Q: The target is flavodoxin from Vibrio: MIEIPRLVNEKNKWLSAQVDVEFPTAPSLKGKALYLASTGQSQYREIDWVPDDTHSDQALENCYLVDFHRLTVMFAVLQAEKYKTQADKDVIVEFFTQIMLSPPCQLYLGFDDGTPVAAGIITRNDSELLISDIVILPNQHYSDVDHFARVLIKKAGFSASEKIRCVIESD

The starting nanobody, numbered sequentially along its chain, is: DVQLQASGGGSVQAGGSLRLSCVASQNISSLLLVGWYRQVPGSQRERVALIVDSWKLYAGSVEGRFTISRDNAKNSIYLQMNNLKPEDSAVYYCRALLNRFYWGQGTQVTVSS

This is the structural model for those sequences.
């Protein structure tokens, strides 16, 4: 049995705040509501962090921190692929493109031959790490949620001796 | 507000080609996402192709046959449609994202057997 991490609330609060502005667009507010409703069905599990990485260096080399706005748009388009209707995809894209990059959340993209194919969020504090909002499209580098999550944990850059509680969000 | 003016639709026999054009009212390099969508009466609009920076994404049904491109100097977005099929018949709309999504007016494409 796993206690729902504090970082889940921190991440959702951080995302919600992105549209708490003077003149939000109506679709971005609809996107927030749709997103928050979908996260209520996520599951969480603790993962044993293993620093020894025998996997391909290409998975790590093709994984990038989103550090400017056009990468945020690619992230948003990938997040929208979780949704079936174009109407839902549209409001999700509009919601995620409101993000102003800031702590405690970092957005990551994984690429396959120059094409964004994976996305995820790292949220951290002094003692915990949450890997959430994982999207993976068919690709050659990232096989499943666990694989991409472990790539992101390695990107987080803490040593094997650090006692960090790592939690993965899954559907 | 972003204004988009789509053109280039028409009638063509199956196997033919058409090129759609869309002119934006502001510098398209400032637009975060540009794309083409289509709608058959009674259905939802569906994504055909989009561009984010250098990344292009196509619907599976058009991949290999359609090419999206942009020309920043002409403030224009294009859709080259080759090897057209009757199921490609639809009203085509260009679209852009800045602070929100904006739609162009549609242009009709009709592909006859």
């Amino acid at each position: 049995m796993i206690e729902i991490p504090r970082l889940v609330n921190e991440k959702n609060k951080w995302l919600s705040a992105q549209v708490d502005v003077e003149f939000p667009t109506a679709p971005s507010l609809k996107g927030k509501a749709l997103y928050l409703a979908s996260t209520g069905q996520s599951q969480y599990r603790e993962i044993d962090w293993v620093p020894d990485d025998t996997h391909s260096d290409q998975a790590l080399e093709n994984c990038y921190l989103v550090d400017f706005h056009r990468l945020t748009v690619m992230f948003a388009v990938l997040q929208a692929e979780k949704y079936k209707t174009q109407a839902d995809k549209d409001v999700i894209v509009e919601f995620f493109t409101q993000i102003m990059l800031s702590p405690p959340c970092q957005l990551y993209l994984g690429f396959d031959d120059g094409t964004p194919v994976a996305a995820g969020i790292i949220t951290r504090n002094d003692s915990e790490l949450l890997i959430s909002d994982i999207v993976i499209l068919p690709n050659q580098h990232y096989s499943d949620v666990d694989h991409f999550a472990r790539v992101l944990i390695k990107k987080a850059g803490f040593s094997a001796s650090e006692k960090i509680r790592c939690v993965i969000e899954s559907d | 507000d972003v204004q988009l003016q789509a053109s280039g639709g028409g009638s063509v026999q199956a196997g033919g080609s058409l090129r759609l054009s869309c002119v934006a009212s502001q510098n398209i390099s400032s637009l975060l996402l540009v794309g083409w969508y289509r709608q058959v009466p009674g259905s939802q609009r569906e994504r055909v192709a989009l561009i984010v920076d250098s990344w292009k994404l196509y619907a599976g049904s058009v991949e290999g046959r359609f090419t999206i491109s942009r020309d920043n100097a002409k403030n224009s977005i294009y859709l080259q449609m080759n090897n057209l099929k009757p199921e490609d018949s639809a009203v085509y709309y260009c679209r852009a994202l800045l602070n929100r999504f904006y739609w162009g007016q549609g242009t009709q494409v009709t592909v006859s057997s």

A: Every structure and binding effect described here is predicted by computation, not measured.

Q: What do the binder mutations S30D and V34M, both in CDR1, do?

A: They make the nanobody far less likely to bind, by the model. S30 only grazes the target's R70, and V34 has no stable contact. The variant cannot be placed reliably, so the contacts leave the loss unexplained.

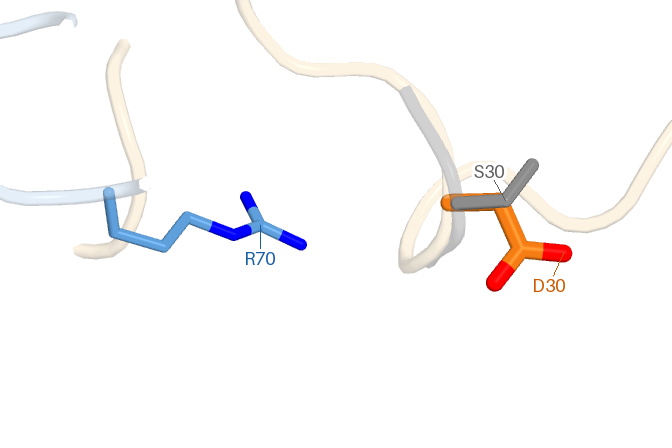
S30D near target R70, with the old side chain gray, the new one orange and the target's residues blue. The close-ups each come from a single predicted structure, whose polar contacts are dashed; a bond that most other predictions lack is treated as absent in the text.

Q: What about D53W in CDR2, with R95K and F101W in CDR3?

A: This trial ranks better than the start and becomes the working design. Where D53 rests against target R70, W53 also reaches F68 and M74. K95 keeps the salt bridge to target D90. F101 lies against target D90 and V93, whereas W101 hydrogen-bonds to the D90 backbone and meets V93 and E94. Tryptophan's broad ring and NH donor plausibly help, though no mutation can be credited alone.

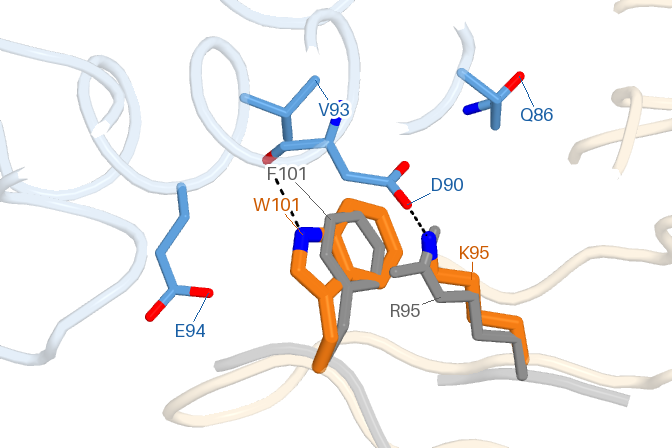
F101W and R95K beside target Q86, D90, V93 and E94.

Q: And W55Y in CDR2 with K95R?

A: The modelled interaction gets much weaker, with no dependable pose. W55 covers target M74, V77, T115 and P116, a largely nonpolar patch that the smaller, more polar tyrosine may cover poorly. K95R could contribute, although arginine bridges to target D90 in the starting design.

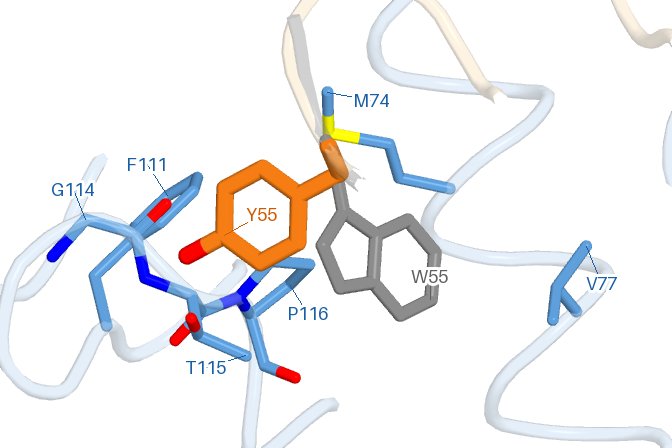
W55Y laid onto the earlier pose, near target M74, V77, T115 and P116.

Q: Suppose K95R comes with L50M in CDR2 and N99W in CDR3?

A: That ranks far worse. L50 and N99 only brush target V77 and T25, respectively, while K95 pairs with D90. The variant's placement is uncertain, so the effect of the new side chains cannot be traced.

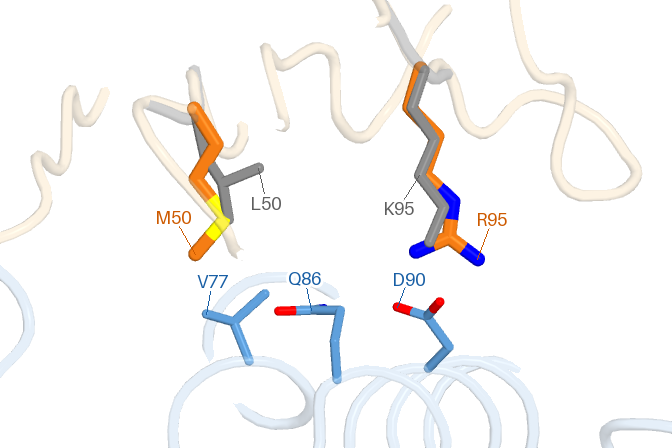
K95R and L50M laid onto the earlier pose, near target V77, Q86 and D90.

Q: How do S30T and W53F fare?

A: The ranking is about the same, and the working design stays. T30 gives up a faint touch on target R70. F53 keeps tryptophan's contacts with target R70 and M74 but loses F68, suggesting that a smaller aromatic ring is enough here.

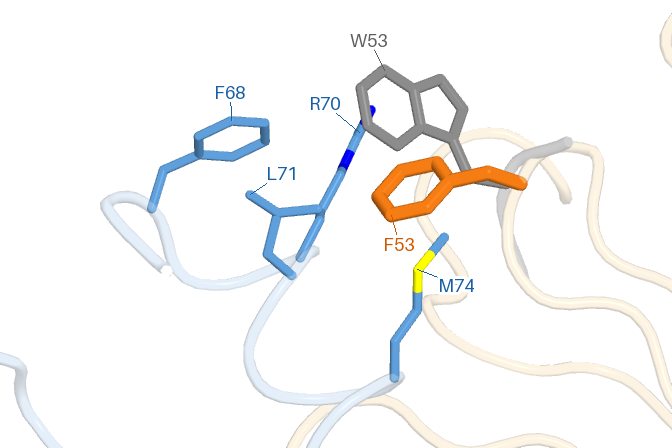
W53F beside target F68, R70, L71 and M74.

Q: What of L33F, L57V and L97T, one in each CDR?

A: By the model, binding becomes far less likely. L33 sits against target V73, L97 against target T97, and L57 just reaches target V77. Reshaping these leucines may spoil a close fit, but there is no trustworthy pose to confirm it.

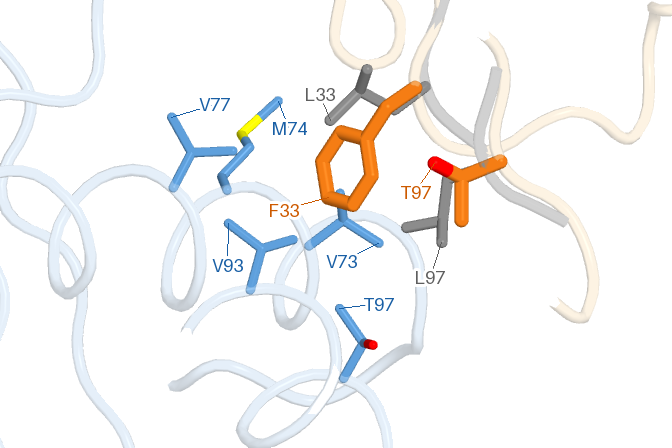
L33F and L97T laid onto the earlier pose, near target V73, V93 and T97.

Q: What happens with S29R in CDR1, plus N99D and R100Y in CDR3?

A: The design ranks far worse. R29 retains serine's backbone hydrogen bond to target R70. Position 99 shifts its light touch from target T25 to Q98, and Y100 settles on T25 where arginine skims E94. Binder W55 also loses target T115. These modest shifts hardly explain the drop, though making CDR3 more negative near the acidic E94 might matter.

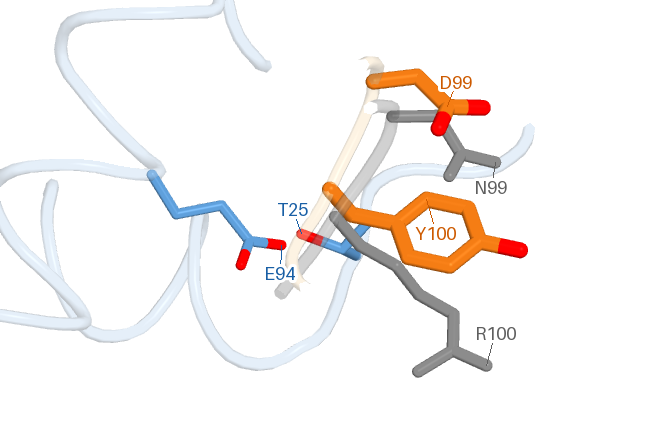
R100Y and N99D beside target T25 and E94.

Q: And L31M and L33M in CDR1, with R100F?

A: A much weaker modelled interaction results, without a reliable pose. L31 bonds to target R70 through backbone, which methionine could in principle preserve. Suspicion therefore leans toward altered packing on target V73 or the lost charge at binder position 100.

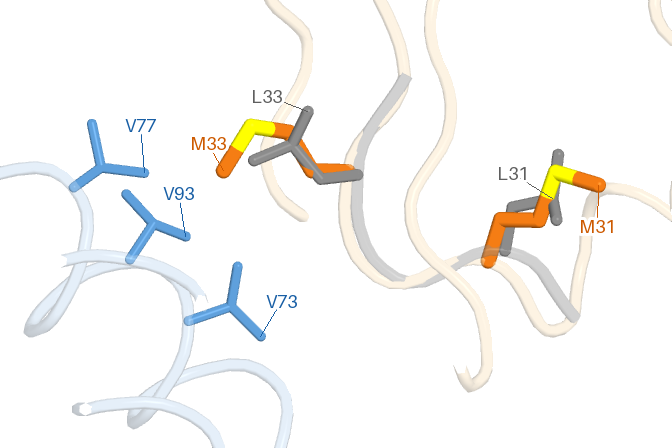
L33M and L31M laid onto the earlier pose, near target V73, V77 and V93.

Q: What if L33M is paired with R100K?

A: This too ranks far worse and cannot be placed with confidence. Lysine keeps a positive charge, so charge alone does not rescue the pair. Branched leucine may suit target V73 better than flexible methionine, or arginine's shape may matter near target E94.

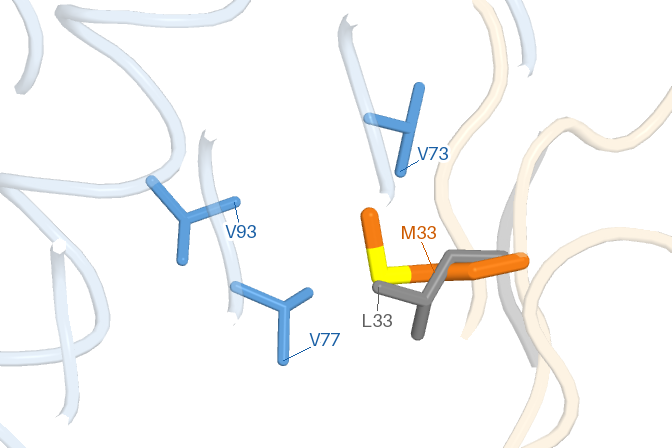
L33M laid onto the earlier pose, near target V73, V77 and V93.

Q: How about L50V, R100H and W101K?

A: The model finds this variant far less likely to bind and settles on no pose. L50 and R100 have only marginal contacts, but W101 engages target D90, V93 and E94. Losing that ring is a plausible cause, even though lysine's charge might seem to suit the acidic neighbors.

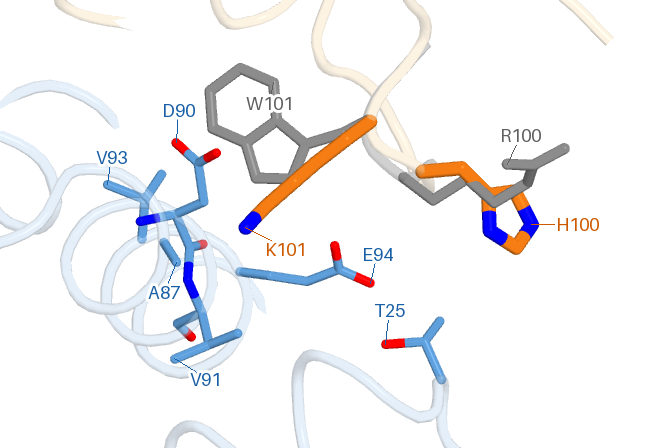
W101K and R100H laid onto the earlier pose, near target T25, D90, V93 and E94.

Q: What do V52Y and W55N in CDR2 do alongside K95R?

A: They weaken the modelled interaction greatly, leaving its geometry uncertain. V52 nestles against target V73 and M74, where tyrosine may be too large. Asparagine, meanwhile, offers little of the nonpolar surface that W55 lays over target M74, V77 and P116. The share due to K95R is again unknown.

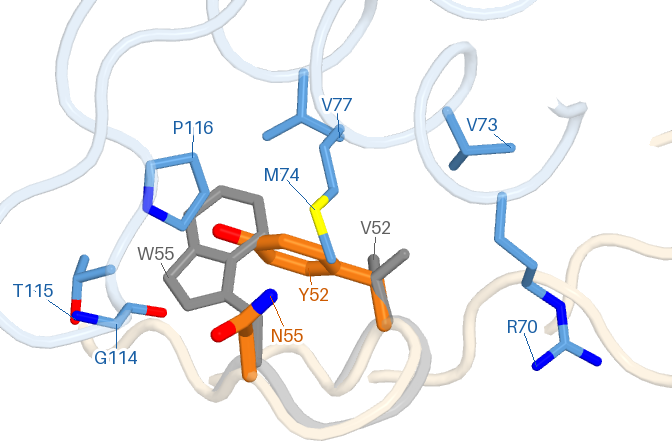
V52Y and W55N laid onto the earlier pose, near target V73, M74, V77 and P116.

Q: And L50V, W53F and W101I together?

A: They rank far worse, with no convincing pose. Since W53F is tolerated alongside S30T, the other mutations are likelier causes. Isoleucine's side chain cannot make tryptophan's hydrogen bond to target D90, and valine may fall short of target V77.

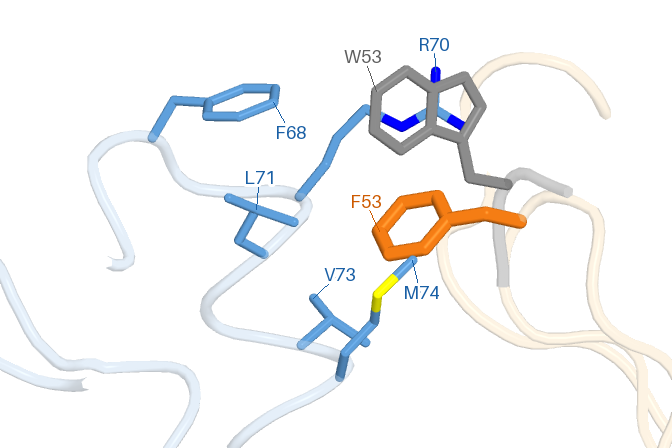
W53F among target F68, R70, L71, V73 and M74.

Q: What comes of S29F and L32D in CDR1, with L57M in CDR2?

A: The modelled interaction gets stronger, and this becomes the working design. L32 lies against target H69 and V73; D32 keeps the V73 contact and hydrogen-bonds to H69, a natural partner for a carboxylate. M57 rests on target E81, where leucine only grazes V77. F29 loses the backbone hydrogen bond to target R70 and scarcely touches it, but binder V52 gains contact there. The new polar bond may help, though the trial does not isolate it.

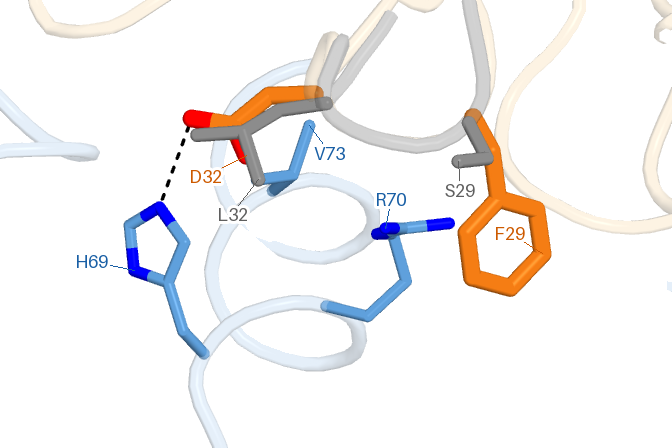
L32D and S29F beside target H69, R70 and V73.

Q: From there, what about D32Q and N99K?

A: That ranks worse. Q32 still hydrogen-bonds to target H69 and leans on both it and V73, while K99 preserves the backbone hydrogen bond that N99 now makes to target Q98. Binder V52 does lose target R70. With the bonds intact, one possibility is that a negative charge better suits the area around target H69 and R70.

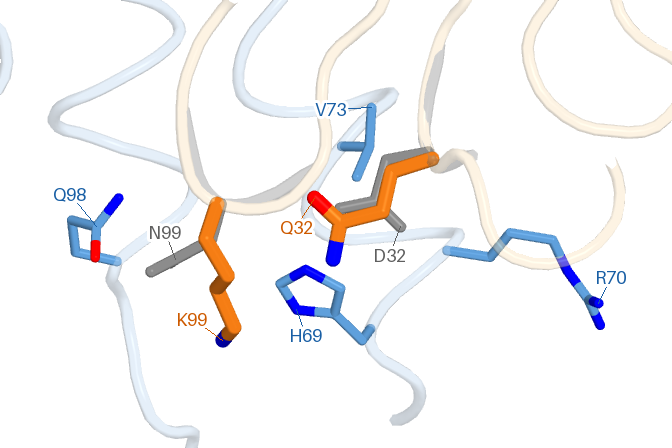
D32Q and N99K beside target H69, R70, V73 and Q98.

Q: How do N99Y and R100T compare with the working design?

A: Binding is far less likely, by the model. Y99 meets target H69 in place of the backbone bond to Q98, and T100 has no lasting contact, whereas R100 rests on target T25 in the working design. Binder V52 loses target R70, and binder R47 no longer sits near the like-charged target K89. Together these suggest a shifted pose, with losses outweighing any eased repulsion.

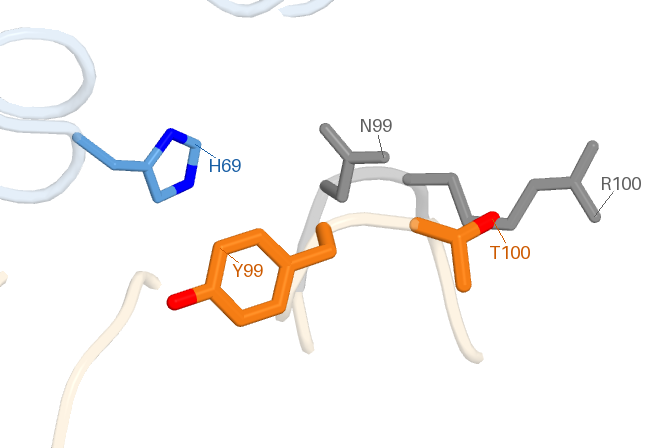
N99Y and R100T near target H69, with the old binder laid onto the new pose.

Q: And L50I with N99F?

A: This pair ranks better and is carried into the working design. I50 turns a glancing touch on target V77 into real packing. F99 keeps the backbone hydrogen bond to target Q98 and adds packing against T25 and Q98. Closer nonpolar fit at either site could explain the gain, which comes despite binder V52 losing target R70.

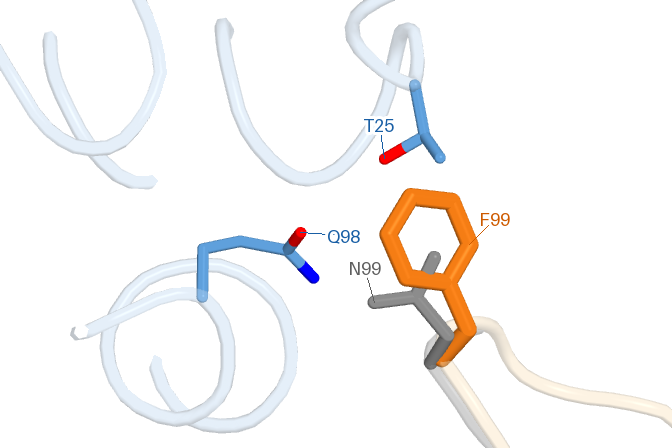
N99F beside target T25 and Q98.

Q: What is the effect of D32R, F99A and R100Y?

A: The modelled interaction becomes far weaker, and no firm pose emerges. D32R replaces the partner of target H69 with a positive charge near R70, which may repel it. F99A removes the ring lying on target T25 and Q98, and R100Y replaces an arginine that skims T25 and E94.

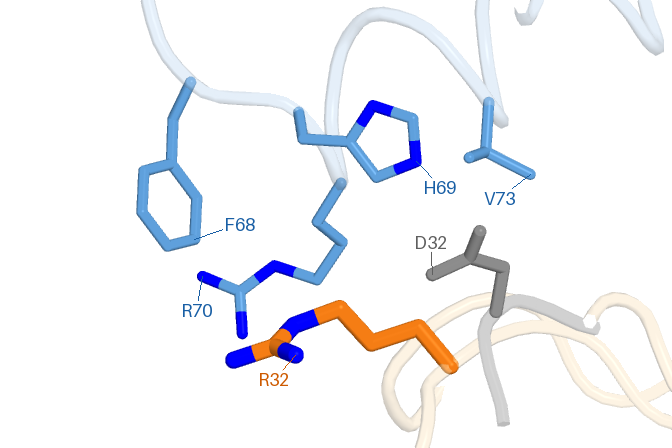
D32R laid onto the earlier pose, near target F68, H69, R70 and V73.

Q: What about W55Y, F99R and R100L?

A: The variant ranks far worse, and its placement is unreliable. It shrinks the ring covering target M74, V77 and P116, removes the one on T25 and Q98, and replaces binder R100. Any of these could be responsible.

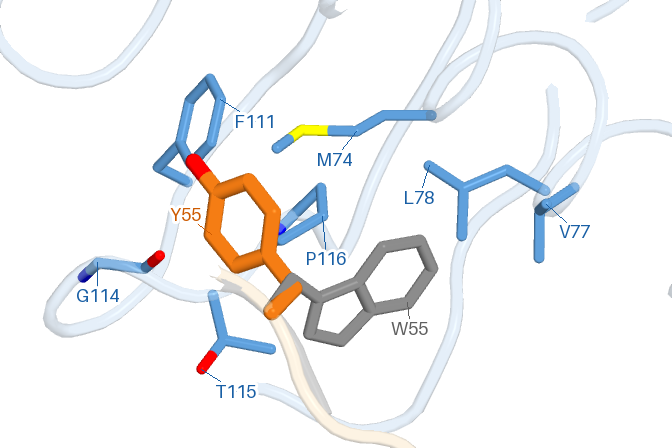
W55Y laid onto the earlier pose, near target M74, V77, L78 and P116.

Q: Which design is best overall?

A: The one carrying S29F, L32D, L50I, D53W, L57M, R95K, N99F and F101W. It ranks far better than the start and has a confidently predicted interface. Its sequence is: DVQLQASGGGSVQAGGSLRLSCVASQNIFSLDLVGWYRQVPGSQRERVAIIVWSWKMYAGSVEGRFTISRDNAKNSIYLQMNNLKPEDSAVYYCKALLFRWYWGQGTQVTVSS

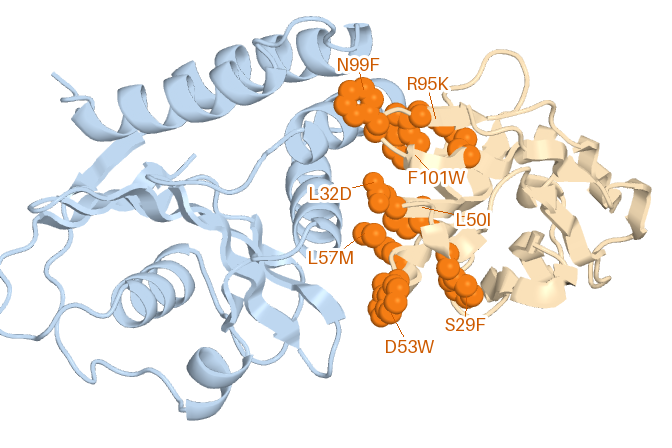
The whole final complex, with the target pale blue, the binder pale orange and side chains that differ from the start as orange spheres.

Q: What does this target want from a binder?

A: The predictions favor nonpolar cover for the target helix bearing R70, V73, M74 and V77. The binder supplies it with aliphatic L33, I50 and V52, an aromatic ring at 53, and W55, which also reaches target P116. Alongside, aspartate at 32 bonds to target H69, and M57 rests on target E81.

Along the target helix from D90 to Q98, they favor K95 for its salt bridge, L97 for packing, F99 against target T25 and Q98, and W101 for both its surface and its hydrogen bond. The binder's framework contributes too: R45 and R47 pair with target D90 and E81, while Y37 and Q44 meet target Q86 and T85.

The predictions disfavor designs that shrink W55 or W101, replace L33, swap D32 for glutamine or arginine, or return K95 to arginine. Every variant replacing R100 also ranks far worse, despite its sparse contacts. These mutations always come with others, so each is a reason for caution rather than an established cause.